Nanobody side chains against a helical face of Cmr5

This site asks a binder to cover exposed methionine and leucine side chains while also accommodating the charged groups beside them. The target is Cmr5, a bacterial CRISPR type III-B/RAMP module-associated protein, and the binder is a 121-residue nanobody. Nothing here is measured: both the structures and the effects on binding are computed predictions.

Target sequence: MSRSLDQEASAFAWGRVQQQNGGNPGDEYVSIAKAAPSMIMSNGLMQTLAFYQAKGKPIRADITTWLGHRMGKELPAGNGKGADQNVAMGKGEDFRIVMSFLQNASSEQYMRATEEALTVLKWIRHFAAALKKGG

Starting nanobody: QVQLVESGGGLVQAGGSLRLSCAASGFTFGFSTVHWYRQAPGKEREWVAAIVILSGRTHYADSVKGRFTISRDNAKNTVYLQMNSLKPEDTAVYYCNVKDYGSSPPVQDYWGQGTQVTVSA

A model of the two together, with the target as the first chain:
């Protein structure tokens, strides 16, 4: 039953990439998946999430949903729901909940969230490149 | 083969200073985060500080903020922890941890063997 972090991250990333264009992610998604880790490292997690939210990029939801999965017990309860792993991360509030958490996070929590994002993005980048047709 | 070697530990009186080093071989920092952790006998390992190598952004645990400074020297492939105003409660084995995000999955996670810091009253 228990998966390793890599098994969880890879399974999650596979599912997210498969949702892109019927499992054939386009050039833009692949390009963003390649650039996102560097953007996080250079500008920080919060600024990166805000940027992708403002631009309407699907990678933002990939990151915030993953953070809800990994750190849900530490996130504020959305819509009055509890802070367990069943927090309502897929109900349209995931961006607001994650940003509120990051605004108030300790330095250790912020670094853990950053590293969780970087971890899943390695898998998203890997699978997006592998599944893009044209190769 | 990747190795991390911590150095700079030792015995120092309260109020003193030490500088720890974490030198990497077989691996170049770059697309990495580097952390210092510490563990006192009978206690759980405690996160101390981190640096994002690409940007130089630093983060500190509240217990060391203002006293400790993490820094990097990319040319020497080394990260430092400058520890000032040391207290007996800083006594611990200090570990360097590197997470590499630049290679293919999975994330590579490397640990050094640790260096002892002892602060006498």
């Amino acid at each position: 039953m228990s998966r390793s972090l890599d098994q969880e991250a890879s399974a999650f990333a596979w599912g997210r990439v498969q949702q892109q264009n019927g499992g054939n992610p386009g050039d833009e998604y692949v390009s963003i998946a390649k650039a996102a880790p560097s953007m996080i490292m250079s500008n920080g997690l919060m600024q990166t999430l805000a940027f992708y939210q403002a631009k309407g990029k699907p990678i933002r939801a990939d990151i915030t949903t993953w953070l809800g999965h990994r750190m849900g017990k530490e996130l504020p309860a959305g819509n009055g729901k509890g802070a367990d792993q069943n927090v309502a991360m897929g109900k349209g509030e995931d961006f607001r909940i994650v940003m509120s958490f990051l605004q108030n996070a300790s330095s250790e929590q912020y670094m853990r969230a950053t590293e969780e994002a970087l971890t899943v993005l390695k898998w998203i980048r890997h699978f997006a490149a592998a599944l893009k047709k044209g190769g | 083969q990747v190795q991390l070697v911590e150095s700079g530990g030792g015995l120092v009186q309260a109020g003193g200073s030490l500088r720890l080093s974490c030198a990497a071989s077989g691996f170049t920092f770059g697309f990495s985060t580097v952390h210092w952790y510490r563990q006192a006998p009978g206690k759980e390992r405690e996160w101390v500080a981190a640096i994002v190598i690409l940007s130089g952004r630093t983060h500190y645990a509240d217990s060391v903020k203002g006293r400790f400074t993490i820094s990097r020297d990319n040319a020497k492939n080394t990260v430092y922890l400058q520890m000032n105003s040391l207290k007996p409660e800083d006594t611990a084995v200090y570990y360097c941890n590197v997470k590499d995000y630049g290679s293919s999955p999975p994330v590579q996670d490397y640990w050094g063997q640790g260096t002892q810091v002892t602060v006498s009253a």

Numbering runs sequentially along each chain and follows no antibody scheme. Every swap is in the nanobody, and each mutant is built on and compared with the reference, the best design so far.

The mutant with I53V and Y101F is predicted to bind more strongly than the reference, here the starting design. Residue 53, in CDR2, has no lasting target contact in either form. In CDR3, Phe101 keeps the tyrosine's packing against the target's Met41, Glu115 and Leu118 but leaves Thr119, and the binder's Lys99 gains a salt bridge to Glu115. The tyrosine hydroxyl had no hydrogen bond to the target, so a plain ring may suit this partly greasy spot better. Both swaps are kept.

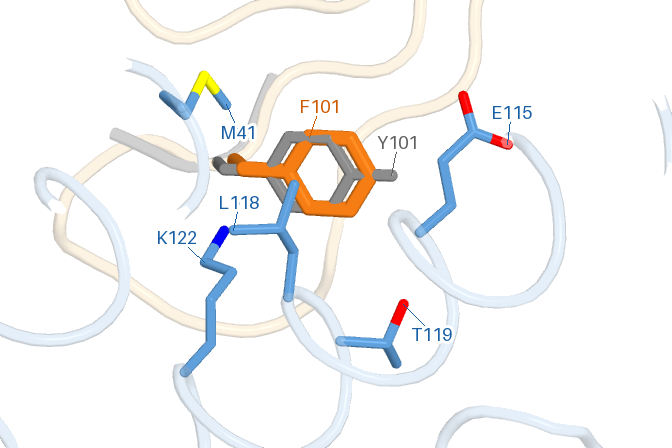
Y101F, old side chain gray and new orange, with the target's Met41, Glu115, Leu118, Thr119 and Lys122 in blue. Only one of the repeated predictions is pictured each time, with dashes for its possible hydrogen bonds; the description keeps to bonds found in a majority of the models.

With F31M and V52L set against the reference, the predicted advantage goes to the mutant. Met31 in CDR1 rests on the target's Pro37, Ser38 and Met41, as the phenylalanine did, and Leu52 in CDR2 keeps the valine's partners, Met41 and Met111. A flexible methionine and a longer leucine may fit these surfaces more closely, and the binder's Phe101 also reaches the target's Thr119. This pair is carried forward.

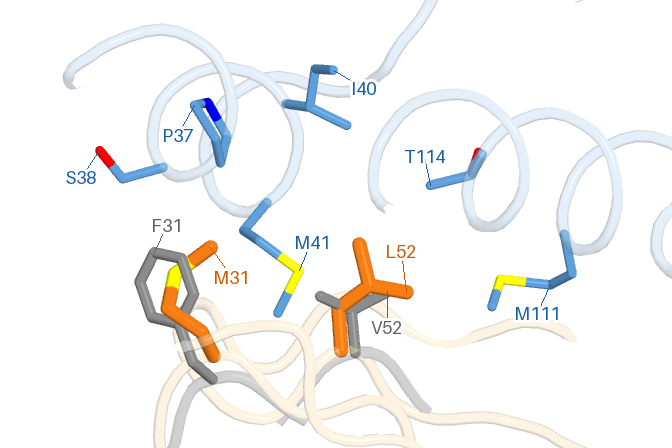
F31M and V52L beside the target's Pro37, Ser38, Met41 and Met111.

Following G102R and S103D in CDR3, modelled binding is essentially unaltered. Both old residues made backbone hydrogen bonds to the target's Arg125. Now Asp103 forms a salt bridge with that arginine, and the backbone of Arg102 bonds to the target's Lys122, while the binder's Asp100 loses its own bond there. Trading one polar contact for another seems to earn little, and the reference stands.

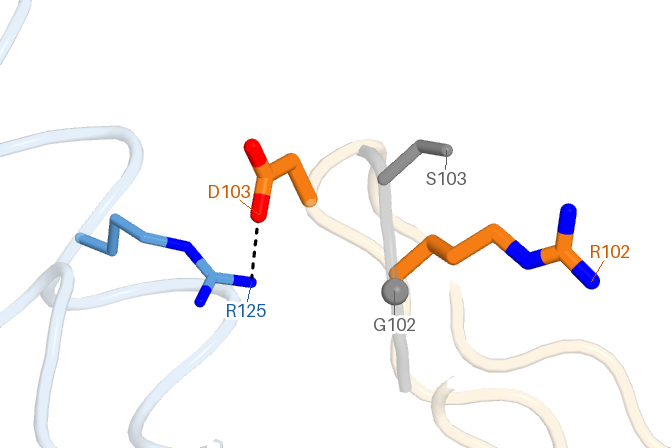
G102R and S103D with the target's Arg125.

As for T33I and P106T, the binder is expected to end up binding better. In CDR1, Thr33 touched the target's Met111 and hydrogen-bonded to Glu115. Ile33 gives up that bond and lies against both Met41 and Met111. In CDR3, Thr106 only grazes the target's Asp6 and Lys122, both of which the proline contacted. Hydrophobic cover for the two methionines is the likelier source of the gain, though neither swap is tested alone. Both enter the reference.

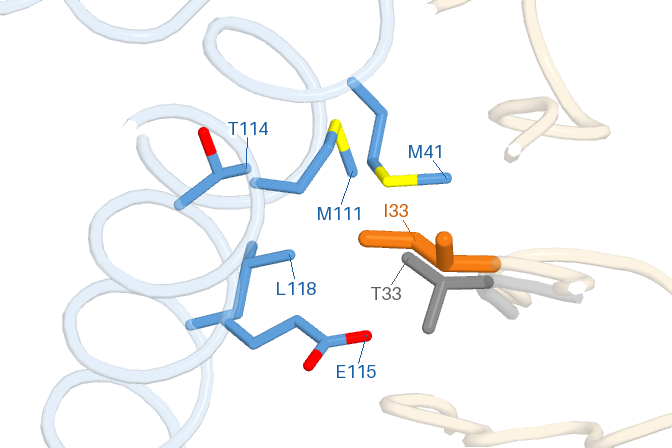
T33I among the target's Met41, Met111, Glu115 and Leu118.

L54F with F101S presumably makes the binder far inferior to the reference. Phe54 in CDR2 still meets the target's Met41, as the leucine did, but Ser101 keeps none of the ring's contacts with Glu115, Leu118 and Thr119. The binder's Met31 also slips off the target's Pro37 and Met41. Serine is probably too small and polar to cover the patch the ring leaves. The pair is discarded.

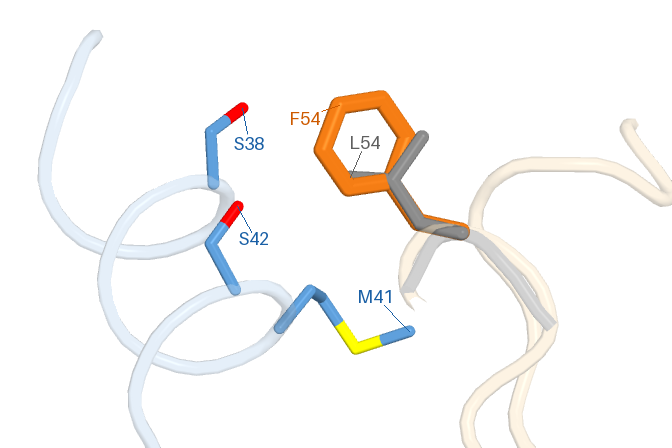
L54F near the target's Ser38, Met41 and Ser42.

The mutant carrying L54G and F101N is predicted to bind much more weakly than the reference. Gly54 has no side chain to lay on the target's Met41, and Asn101 finds no stable partner in place of Glu115, Leu118 and Thr119. The binder's Ile33 picks up Glu115 and Leu118, but this apparently cannot repay the loss of two hydrophobic side chains. Neither swap is kept.

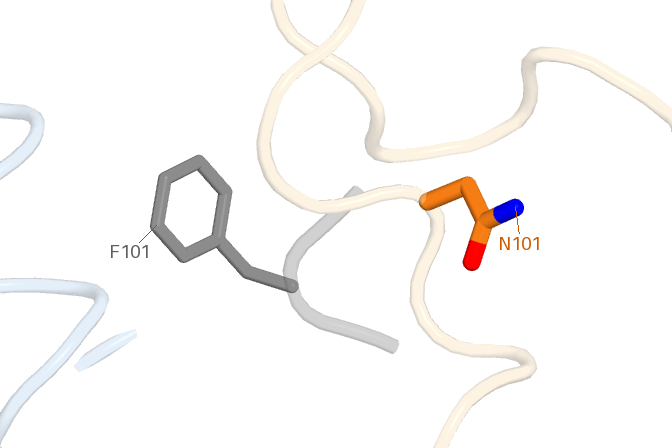
F101N, with the old binder laid onto the new pose and no target residue near enough to draw.

M31F and L52V versus the reference is a computed tie. These swaps restore the starting residues. Phe31 touches the target's Pro37, Ser38 and Met41 just as methionine does, while Val52 holds Met41 but loses Met111. The pair's earlier benefit thus seems to depend on context, perhaps because the binder's Ile33 now covers both methionines. The reference retains Met31 and Leu52.

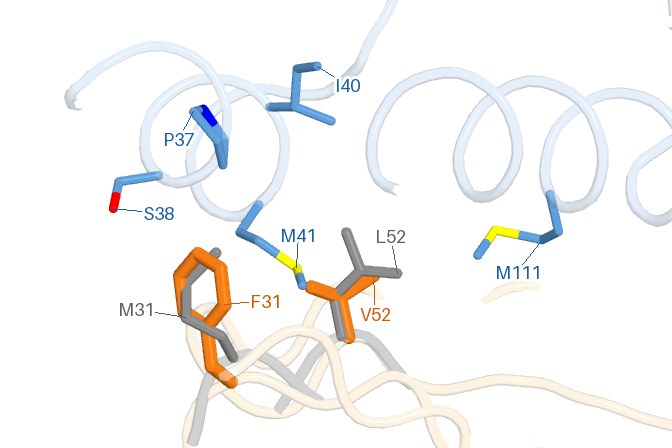
M31F and L52V beside the target's Pro37, Ser38, Met41 and Met111.

After R57K and P105L, predicted binding is about the same. Lys57 in CDR2 leans on the target's Asn43 as arginine did, preserving a long, positively charged side chain. Leu105 in CDR3 settles against the target's His126, which the proline only brushed. That added contact brings no evident benefit, and the reference is unchanged.

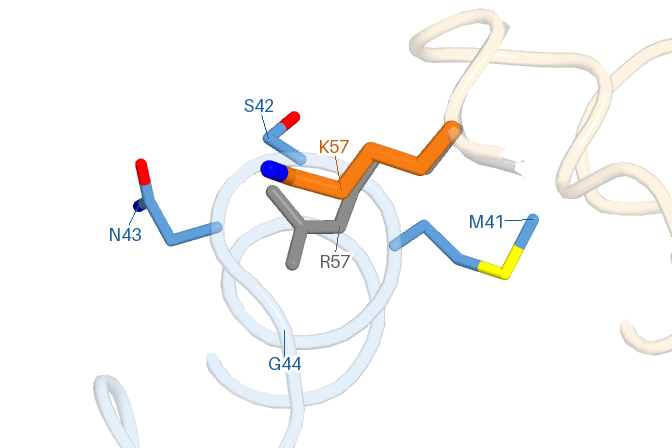
R57K alongside the target's Met41, Ser42, Asn43 and Gly44.

With F101Q and V107F in CDR3, the binder is expected to end up binding worse. Gln101 reaches the target's Leu118 but loses Glu115 and Thr119, and the binder's Met31 again leaves the target's Pro37 and Met41. Phe107 keeps the valine's contact with the target's Thr119 and adds Asp6. A polar amide seems a poor substitute for the ring at 101, even with another ring added nearby. Both swaps are dropped.

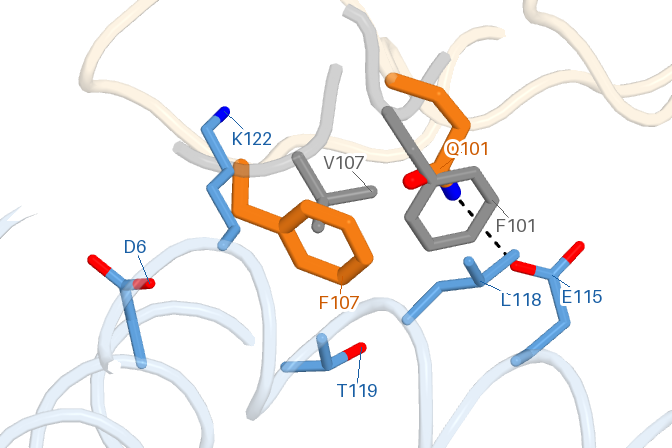
F101Q and V107F with the target's Asp6, Glu115, Leu118 and Thr119.

V53I with K99D presumably leaves the binder far inferior to the reference. Residue 53 hardly reaches the target's Met41 as either valine or isoleucine. In CDR3, Lys99 lay against the target's Glu115, and Asp99 puts a second negative charge beside that carboxylate. Repulsion is the most plausible explanation, and the mutant is set aside.

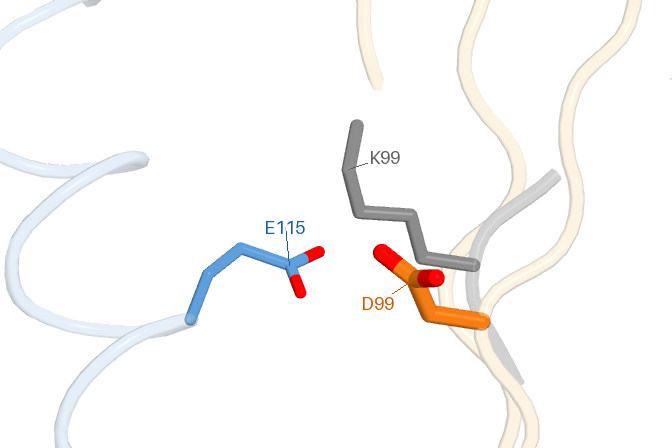
K99D next to the target's Glu115.

The mutant with I33L and R57S is predicted to bind more weakly than the reference. Leu33 keeps the isoleucine's contacts with the target's Met41 and Met111 and adds Glu115 and Leu118, whereas the short Ser57 loses the target's Asn43. Either that loss or a poorer fit of leucine's differently branched shape could be responsible, so touching more residues is no guarantee of a gain. The reference stays.

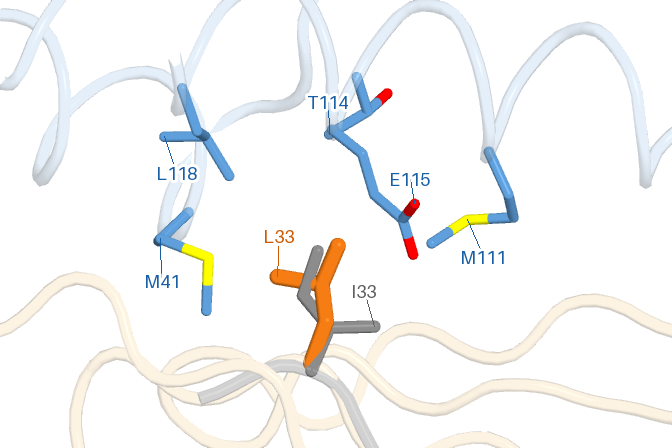
I33L among the target's Met41, Met111, Glu115 and Leu118.

Comparing S55N and G102D with the reference, the modelled advantage lies heavily with the reference. In CDR2, Ser55 hydrogen-bonded to the backbone of the target's Met41 and rested on Ser42. Asn55 bonds to both backbones, although the binder's Arg57 loses the target's Asn43. Asp102 forfeits the glycine's backbone bond to the target's Lys122 and scarcely meets Lys122 or Arg125. These contacts do not explain so large a drop, and the earlier mutant with Arg102 argues against a strict need for glycine. Neither swap is retained.

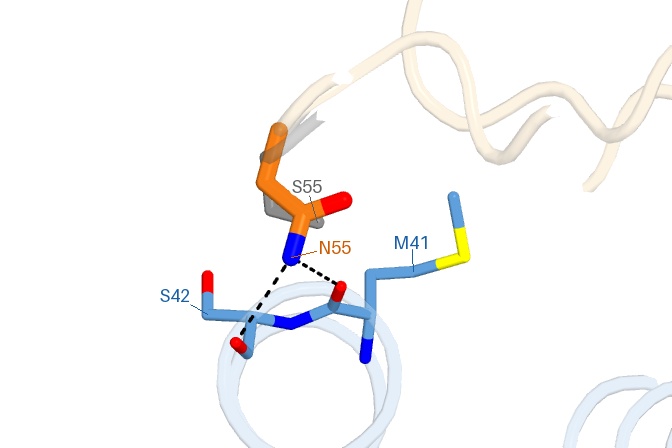
S55N beside the target's Met41 and Ser42.

Following L52F and F101S, predicted binding is sharply reduced. No reliable pose emerges, so the new contacts are unknown. Leu52 sat on the target's Met41 and Met111, where a ring may be too bulky, and serine again removes the ring that covered Glu115, Leu118 and Thr119. The pair is rejected.

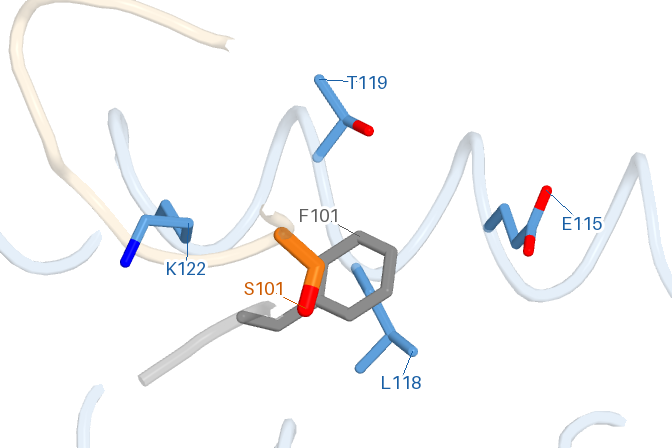
F101S, with the mutant laid onto the earlier design's pose near the target's Glu115, Leu118, Thr119 and Lys122.

As for R57K and S103D, the binder is expected to bind about as well as before. Lys57 again preserves the contact with the target's Asn43. Ser103 only skimmed the target's Lys122 and His126, and Asp103 does likewise with Lys122 and Arg125, this time without a salt bridge. Each swap has now appeared in two ties, which suggests both are tolerated, but neither is adopted.

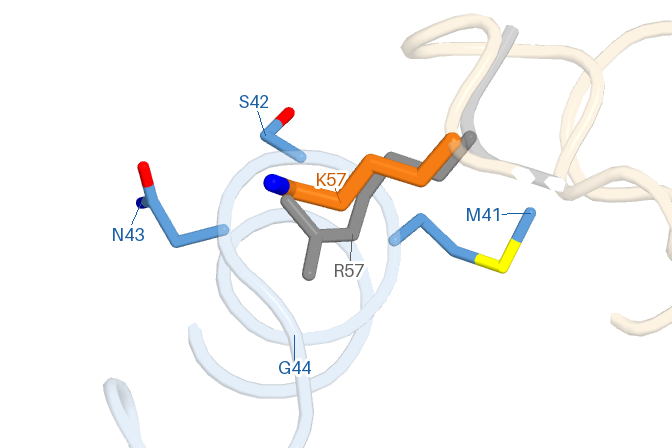
R57K with the target's Met41, Ser42, Asn43 and Gly44.

L52Y together with R57H presumably makes the binder far inferior to the reference. Tyr52 still touches the target's Met41 and Met111, and His57 still touches Asn43, but the binder's Met31 and Leu54 both lose Met41. The large ring at 52 may push its neighbours off that methionine, though the shorter, mostly neutral histidine could contribute. The reference is unchanged.

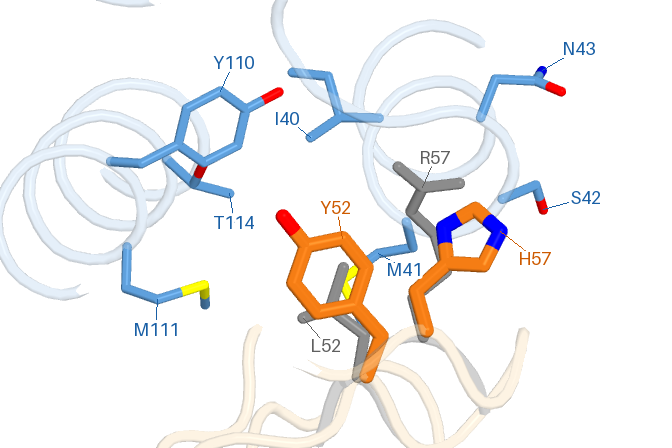
L52Y and R57H near the target's Met41, Asn43, Tyr110 and Met111.

The mutant with I33Y and L54F is predicted to bind far more weakly than the reference. Tyr33 holds the target's Met111 but trades Met41 for Thr114 and Glu115, while Phe54 keeps Met41 and adds Ser42. The binder's Leu52 loses the target's Met111, and new hydrogen bonds appear from its Tyr37 and His59 to the target's Arg112 and Ser107. The rings seem to shift the binder out of its close fit, and both are discarded.

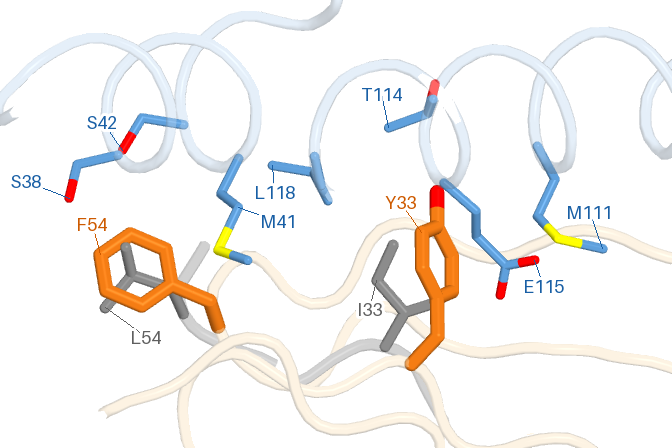
I33Y and L54F with the target's Met41, Ser42, Met111, Thr114 and Glu115.

The best design overall carries F31M, T33I, V52L, I53V, Y101F and P106T. It is predicted to bind far better than the start, with a confidently modelled interface.

Final nanobody: QVQLVESGGGLVQAGGSLRLSCAASGFTFGMSIVHWYRQAPGKEREWVAAILVLSGRTHYADSVKGRFTISRDNAKNTVYLQMNSLKPEDTAVYYCNVKDFGSSPTVQDYWGQGTQVTVSA

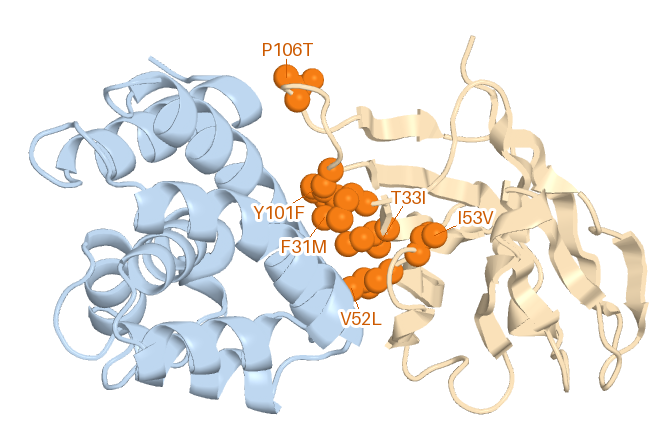
The final complex, target pale blue and binder pale orange, with side chains that differ from the start as orange spheres.

The predictions favor medium-sized hydrophobic side chains around the target's Met41 and Met111: isoleucine at binder position 33, leucine or valine at 52 and leucine at 54, with methionine or phenylalanine at 31. They also favor phenylalanine at 101 over the target's Leu118 and Thr119, lysine at 99 beside Glu115, serine at 55 by the Met41 backbone, and arginine or lysine at 57 against Asn43. The binder's His35, Trp47, His59 and Tyr60 add contacts but are never varied, while 103 and 105 appear tolerant. Because swaps come in pairs, each preference is an inference. The predictions argue against rings at 33, 52 or 54, small or polar replacements for the ring at 101, and a negative charge facing the target's Glu115.